Designing a minibinder against an acetyltransferase from Pseudomonadota

Target sequence: MHIRAAKTNDVVKISELVTSLSHFYLTKSENELPEWFAQTLTHSAFLKRLESHEYSNFIYELDGEIIGYLAMKGNSHLFHLFVSEKHQGKGLSRALWEFATSVCISNTYTLRSSIYAIPVYRKFGFIESDTAGEKDGISFQPMELRV

Starting binder: MSKESLREELREVFRELLELFREFKEEFGEEVDDEVLEDFLDVLAEFFEFLNNDDDDADEEELSARLEYYKEYKEDMEAYQASIKALIASRLSR

Predicted starting complex, target first:
């Protein structure tokens, strides 16, 4: 079980992990992601981010399986953090975050959390930075961490 | 050297490698090979996990061997950086 750089040939496994967890953004009444959100989770969308120097992409790997994924946009914005349900509660999110912030240095970090993930980000020291929003059944909470 | 002194030297080399990596990302961007950046990040991730492993039983021999390895890696990356700087300088002088 170890952290490593995400590579372009990881795109299928990363997309599958993130898609399998994307339901945490949906409100209780929705069973499907809206098209604009689903398009950000396509193989081509992930490939573009993996190839972009604007993003830093890290994975947590166990026995050849991708069980965690973290993407930073620039040095300050946490774009994605997902850990497979089977491996949650084992400190993988914190390990990925601590490594990412040692590589990406900023005075302030920002993210938009699912409502479900807010407690995880509070443990990292994030606080809500604006009112929660919703668009097409996707809920999000802007948060920030000042270092 | 004691285990604690070796661990402190390892932490210092890690900080130096992090700084060098940020220089690669920020100052040399597209001139640095993507495969080199990916390899460097993998080395940093391995080093990070080693330094933060609370159950680590490494003896002085392993700590010393790791220190030698990471110092050599730093020298290799500094040499690569110098080659990139020379390439950039060559383009500007034409």
């Amino acid at each position: 079980m170890h952290i490593r750089a995400a590579k372009t040939n990881d795109v299928v496994k990363i997309s599958e992990l993130v898609t399998s967890l994307s339901h945490f953004y949906l409100t209780k009444s929705e069973n499907e992601l809206p098209e604009w959100f689903a398009q950000t989770l396509t193989h081509s969308a992930f490939l573009k981010r993996l190839e972009s120097h604007e993003y830093s992409n890290f994975i947590y790997e166990l026995d050849g399986e991708i069980i965690g994924y973290l993407a930073m946009k620039g040095n300050s914005h946490l774009f994605h953090l997902f850990v497979s349900e089977k491996h949650q509660g084992k400190g993988l999110s914190r390990a990925l975050w601590e490594f990412a912030t040692s590589v990406c240095i900023s005075n302030t970090y920002t993210l938009r959390s699912s409502i479900y993930a807010i407690p995880v980000y509070r443990k990292f020291g994030f606080i809500e930075s604006d009112t929660a929003g919703e668009k097409d059944g996707i809920s999000f909470q802007p948060m920030e961490l000042r270092v | 050297m004691s285990k604690e002194s070796l661990r402190e030297e390892l932490r210092e080399v890690f900080r130096e490698l992090l700084e060098l990596f940020r220089e690669f990302k920020e100052e040399f961007g597209e001139e640095v090979d993507d495969e080199v950046l990916e390899d460097f990040l993998d080395v940093l991730a391995e080093f990070f996990e080693f330094l933060n492993n609370d159950d680590d039983d490494a003896d002085e021999e392993e700590l010393s061997a790791r220190l030698e390895y990471y110092k050599e890696y730093k020298e290799d990356m500094e040499a690569y950086q110098a080659s990139i700087k020379a390439l950039i300088a060559s383009r500007l002088s034409r």

All structures and binding outcomes here come from computed models of the complex, and none was measured.

What does F21Y do in the binder's first helix?

Result: Predicted affinity is higher, and this variant becomes the running best. The tyrosine rests against target V103 just as the phenylalanine did. It keeps an aromatic ring on that nonpolar side chain and adds a hydroxyl, but no new contact appears to explain the gain.

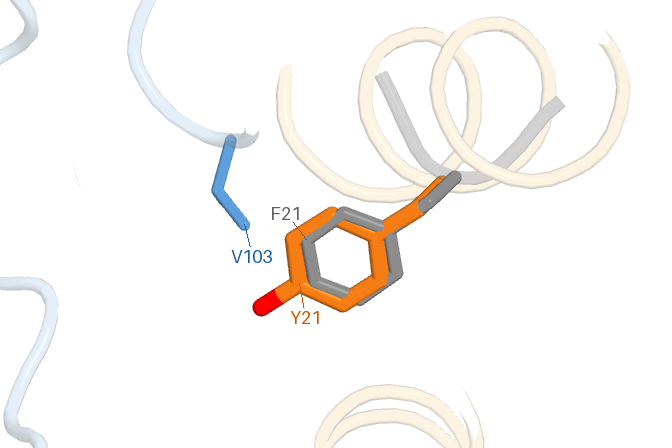
F21Y beside target V103, with the old side chain in gray, the new one in orange and the target's residues in blue. Only one of the repeated predictions is pictured each time, with dashes for its possible hydrogen bonds; the text follows the consensus of the predictions, so the two can differ.

What happens with E30S, further along the same helix?

Result: Predicted affinity is about the same, so the replacement is not kept. Glutamate and serine both merely graze target H53, which suggests that neither the length nor the charge of this side chain matters much here.

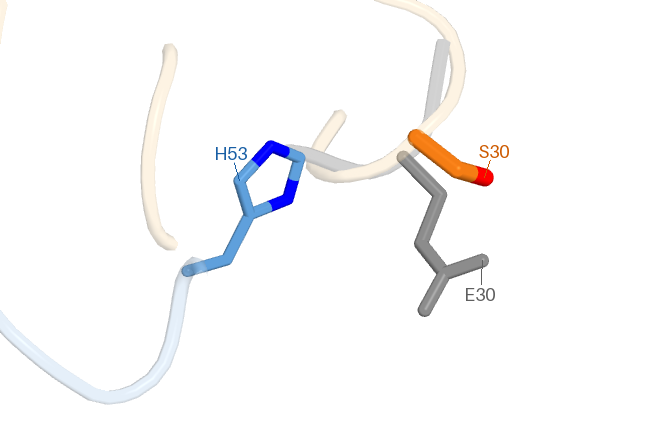
E30S near target H53.

How does the binder respond to D42I, in its second helix?

Result: Predicted affinity is far lower, and the running best stands. Binder D42 makes a hydrogen bond to the backbone of target A5 and a salt bridge with target K7. With isoleucine, the binder can no longer be placed confidently on the target. A likely reason is that a branched hydrocarbon offers the A5 backbone no hydrogen-bonding partner.

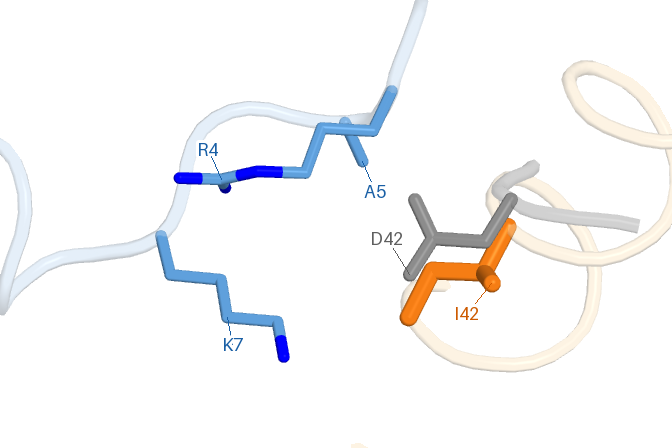
D42I with target R4, A5 and K7.

And what of its neighbor, with L41E?

Result: This variant has far lower predicted affinity and is discarded. Binder L41 lies against target A5, F58, F99 and V103, a thoroughly nonpolar patch. The glutamate version yields no reliable model of the complex, probably because burying a carboxylate there strips it of water and offers nothing in return.

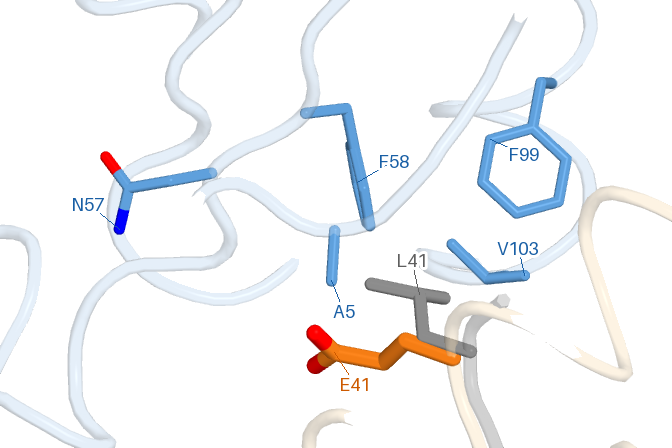
L41E with target A5, N57, F58, F99 and V103.

What comes of reversing a charge near the start of the second helix, with D34K?

Result: Predicted affinity rises, and D34K joins F21Y in the running best. The aspartate formed a hydrogen bond with target H53. The lysine instead bonds to the backbone of target L50 and lies against target E51. Its long, positive side chain seems suited to reaching a backbone carbonyl beside an acidic residue. Elsewhere, binder E30 settles against target H53 and binder E38 against target A5 and K7, so some of the gain may come from a closer fit nearby.

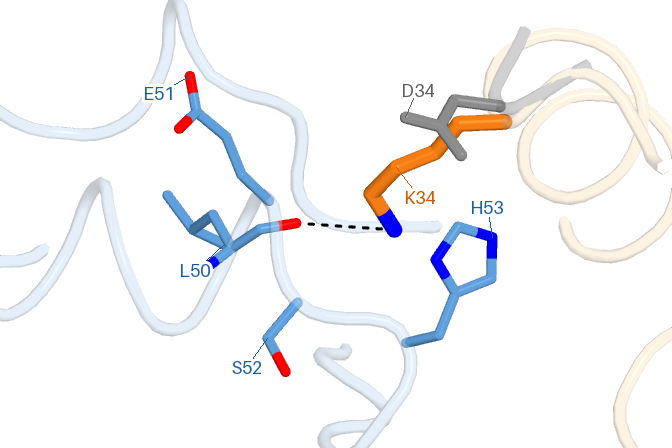
D34K with target L50, E51, S52 and H53.

How does R22N/F48I/E49Q fare, with replacements in the first and second helices?

Result: Predicted affinity falls steeply, and the combination is dropped. In the running best, R22 bonds to the backbone of target S102 and touches target I105, while F48 covers target E98 and F99. Binder E49 lies along target M1, H2 and I3 and bonds to the I3 backbone. The variant has no dependable binding arrangement. Shortening the arginine and removing the aromatic ring could each be costly, but this variant alone cannot apportion blame.

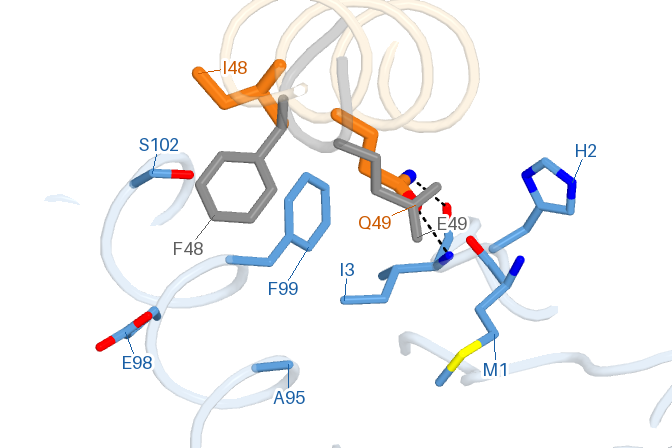
E49Q and F48I with target M1, H2, I3, A95, E98, F99 and S102.

What if the only replacement is F48G?

Result: Predicted affinity is far lower, so F48 stays. The phenylalanine's packing on target E98 and F99 is gone, and the binder takes up a different pose in which G48 only brushes target Y116. The ring probably helps hold the binder at this site. Glycine also tends to destabilize helices, which may add to the loss.

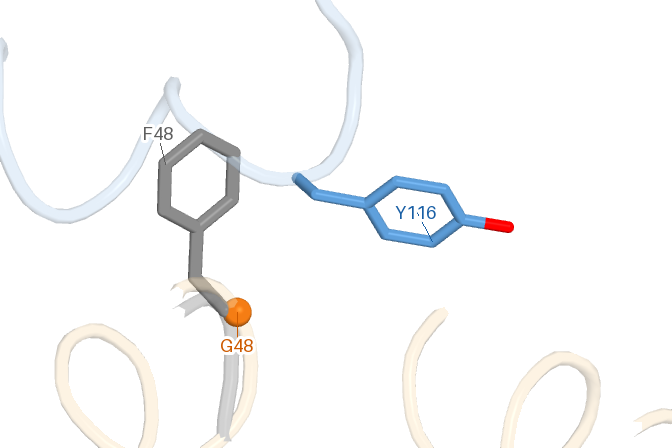
F48G with target Y116, the old binder laid onto the new pose.

What does E49K do at the next position?

Result: The variant is rejected, with much lower predicted affinity. The glutamate's packing along target M1, H2 and I3 and its bond to the I3 backbone give way to a hydrogen bond with the M1 backbone. Binder E30 also loses its contact with target H53. Lysine's side chain can donate hydrogen bonds but cannot accept them, so it may be unable to engage the edge of the target's first strand as glutamate does.

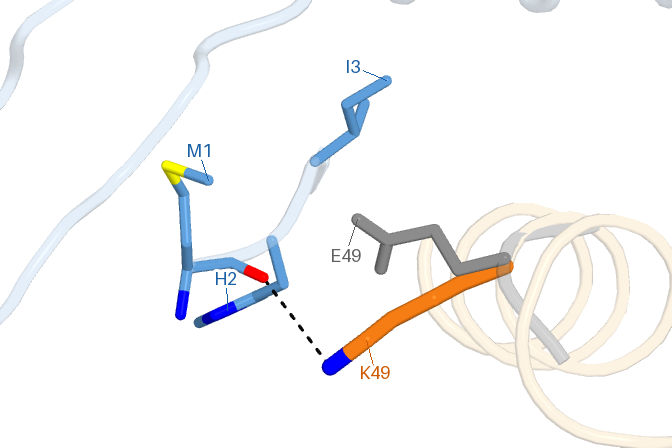
E49K with target M1, H2 and I3.

And E49Q at that same position?

Result: Predicted affinity is essentially unchanged, and the running best keeps E49. Glutamine no longer packs on target M1, but still lies against target H2 and I3 and bonds to the I3 backbone. Taken with the lysine variant, this suggests that shape and a hydrogen-bond acceptor matter more than negative charge. It also points to R22N, F48I or both as the likelier cause of the earlier triple variant's loss.

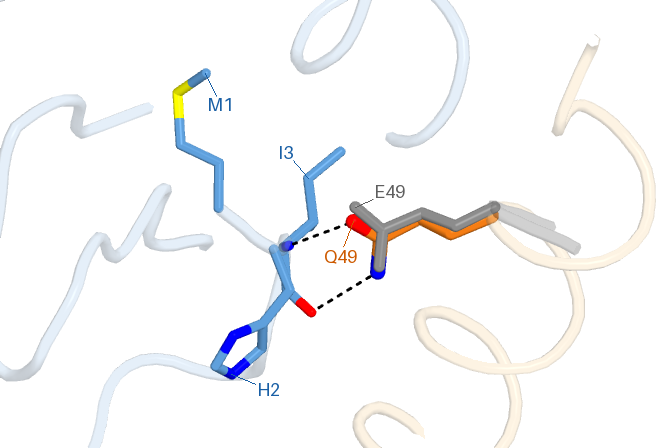
E49Q with target M1, H2 and I3.

What is the effect of K34D/A45G/F48W, all in the second helix?

Result: A large drop in predicted affinity rules this variant out. Binder D34 returns to target H53, giving up the lysine's contacts with target L50 and E51. G45 hardly reaches target I3 and F99, where alanine packed. W48 meets target I3, A95 and F99 in place of E98 and F99. Binder K25, E30 and E38 also lose contacts with target S56, H53 and K7, respectively. Undoing D34K probably accounts for some of the drop, but the effects of the glycine and tryptophan cannot be separated.

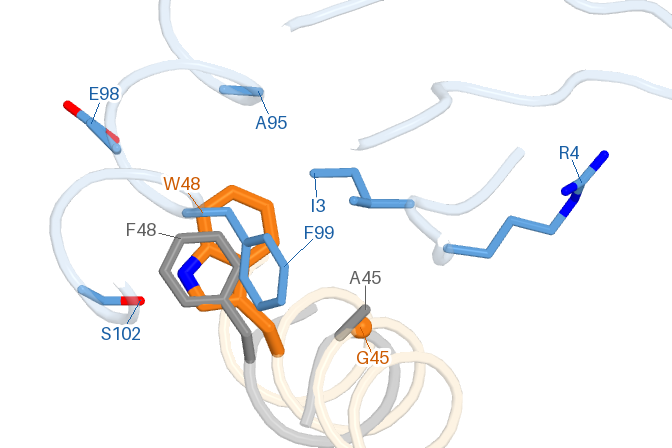
F48W and A45G with target I3, R4, A95, E98, F99 and S102.

How does K34P compare with the running best?

Result: Predicted affinity is lower, and the lysine is retained. Proline makes no lasting contact with the target, so the bond to the target's L50 backbone and the packing on its E51 disappear. Binder E38 also comes away from target A5 and K7. Proline is often tolerated at the start of a helix, but it lacks the reach and the hydrogen-bond donor that seem useful here.

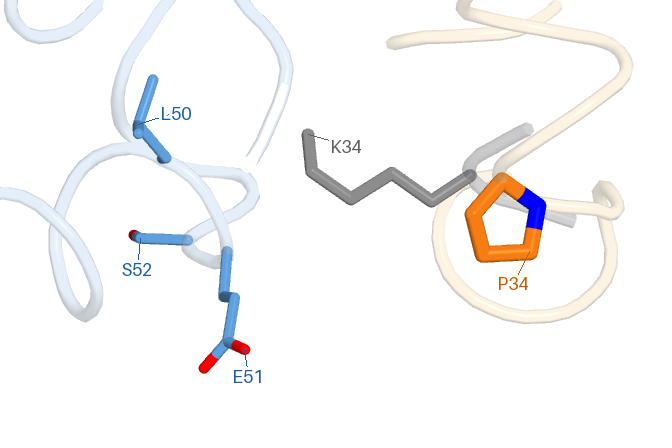
K34P with target L50, E51 and S52.

What happens with D33P/E38D/Q81F, spread over a loop and the second and third helices?

Result: Predicted affinity is higher, and all three replacements enter the running best. In the loop, D33 had no stable target contact, and P33 just grazes target H53. D38 packs on target A5 and K7 as E38 did, while position 81 makes no steady contact before or after. Nearby, the backbone of binder V32 gains a hydrogen bond to target H53, and binder K34 shifts its packing from target E51 to S52 and H53. Binder L41 loses contact with target F99. Proline may stiffen the loop in a helpful shape, but no replacement can be credited individually.

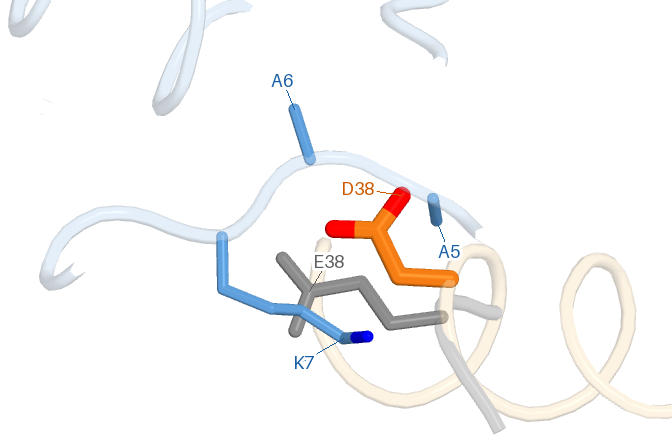
E38D with target A5, A6 and K7.

What does K25R do in the first helix?

Result: There is little change in predicted affinity, and K25 stays. The lysine by now only skims target H53 and S56, whereas arginine forms hydrogen bonds with target S56 and N75. Those bonds bring no clear benefit, perhaps because they replace similar bonds to water.

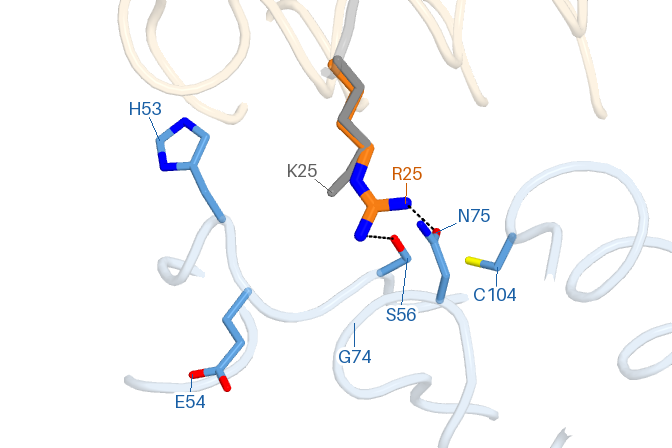
K25R with target H53, E54, S56, G74, N75 and C104.

How does L41E fare when made in the present running best?

Result: Once more predicted affinity is far lower, and leucine is kept. Binder L41 now packs on target A5, F58 and V103, and glutamate again leaves the complex without a trustworthy pose. Seeing this in both backgrounds strengthens the inference that the patch needs a nonpolar partner.

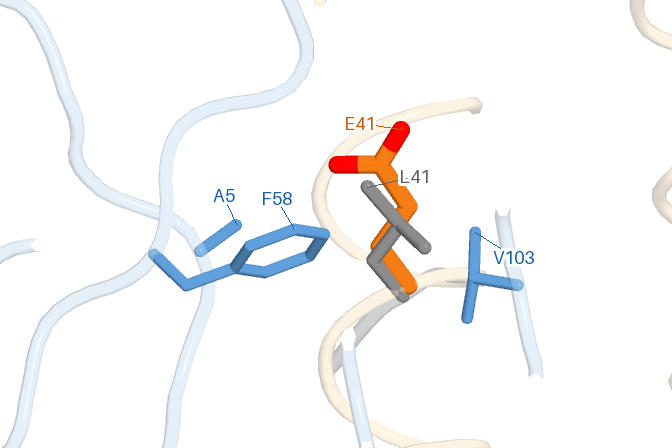
L41E with target A5, F58 and V103, the variant laid onto the earlier design's pose.

What about D42S, in the second helix?

Result: Predicted affinity holds about level, so the running best is unchanged. Serine keeps the hydrogen bond to the backbone of target A5 but loses the salt bridge with target K7. Binder D38 also loses its packing on K7, and binder R22 its packing on target V103. Set beside D42I, this suggests that a small polar side chain bonding to the backbone is what counts, and that the salt bridge is dispensable.

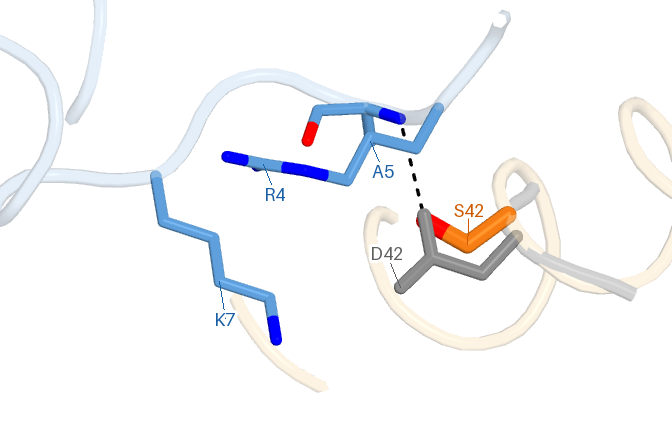
D42S with target R4, A5 and K7.

The best design overall carries F21Y/D33P/D34K/E38D/Q81F. Its modelled interface is confident, and its predicted affinity is far higher than that of the starting binder.

Final binder: MSKESLREELREVFRELLELYREFKEEFGEEVPKEVLDDFLDVLAEFFEFLNNDDDDADEEELSARLEYYKEYKEDMEAYFASIKALIASRLSR

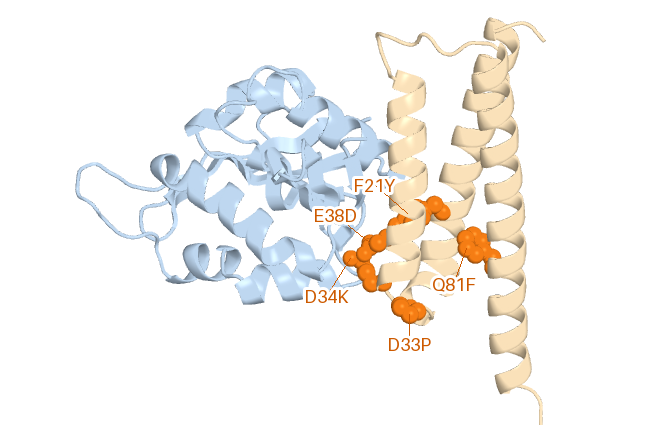
The whole final complex, with the target in pale blue, the binder in pale orange and the side chains that differ from the start as orange spheres.

What does this target want from a binder?

The predictions favor a nonpolar face on the binder's second helix, with L41 against target A5, F58 and V103, and the ring of F48 against target E98 and F99. Binder L44 and A45 also pack on F99, and L18, Y21 and R22 cover the region around target S102 and V103, though of these only position 21 was varied alone, with tyrosine preferred to phenylalanine.

Around this core, the models favor side chains that hydrogen-bond to the target's backbone: aspartate or serine at binder position 42 for target A5, glutamate or glutamine at 49 for target I3, and lysine at 34 for target L50 and its neighbors. P33, D38 and F81 are supported only as a set, and positions 25 and 30 tolerated the replacements tried. The predictions argue against glutamate at 41, isoleucine at 42, glycine at 48, lysine at 49, and proline or aspartate at 34.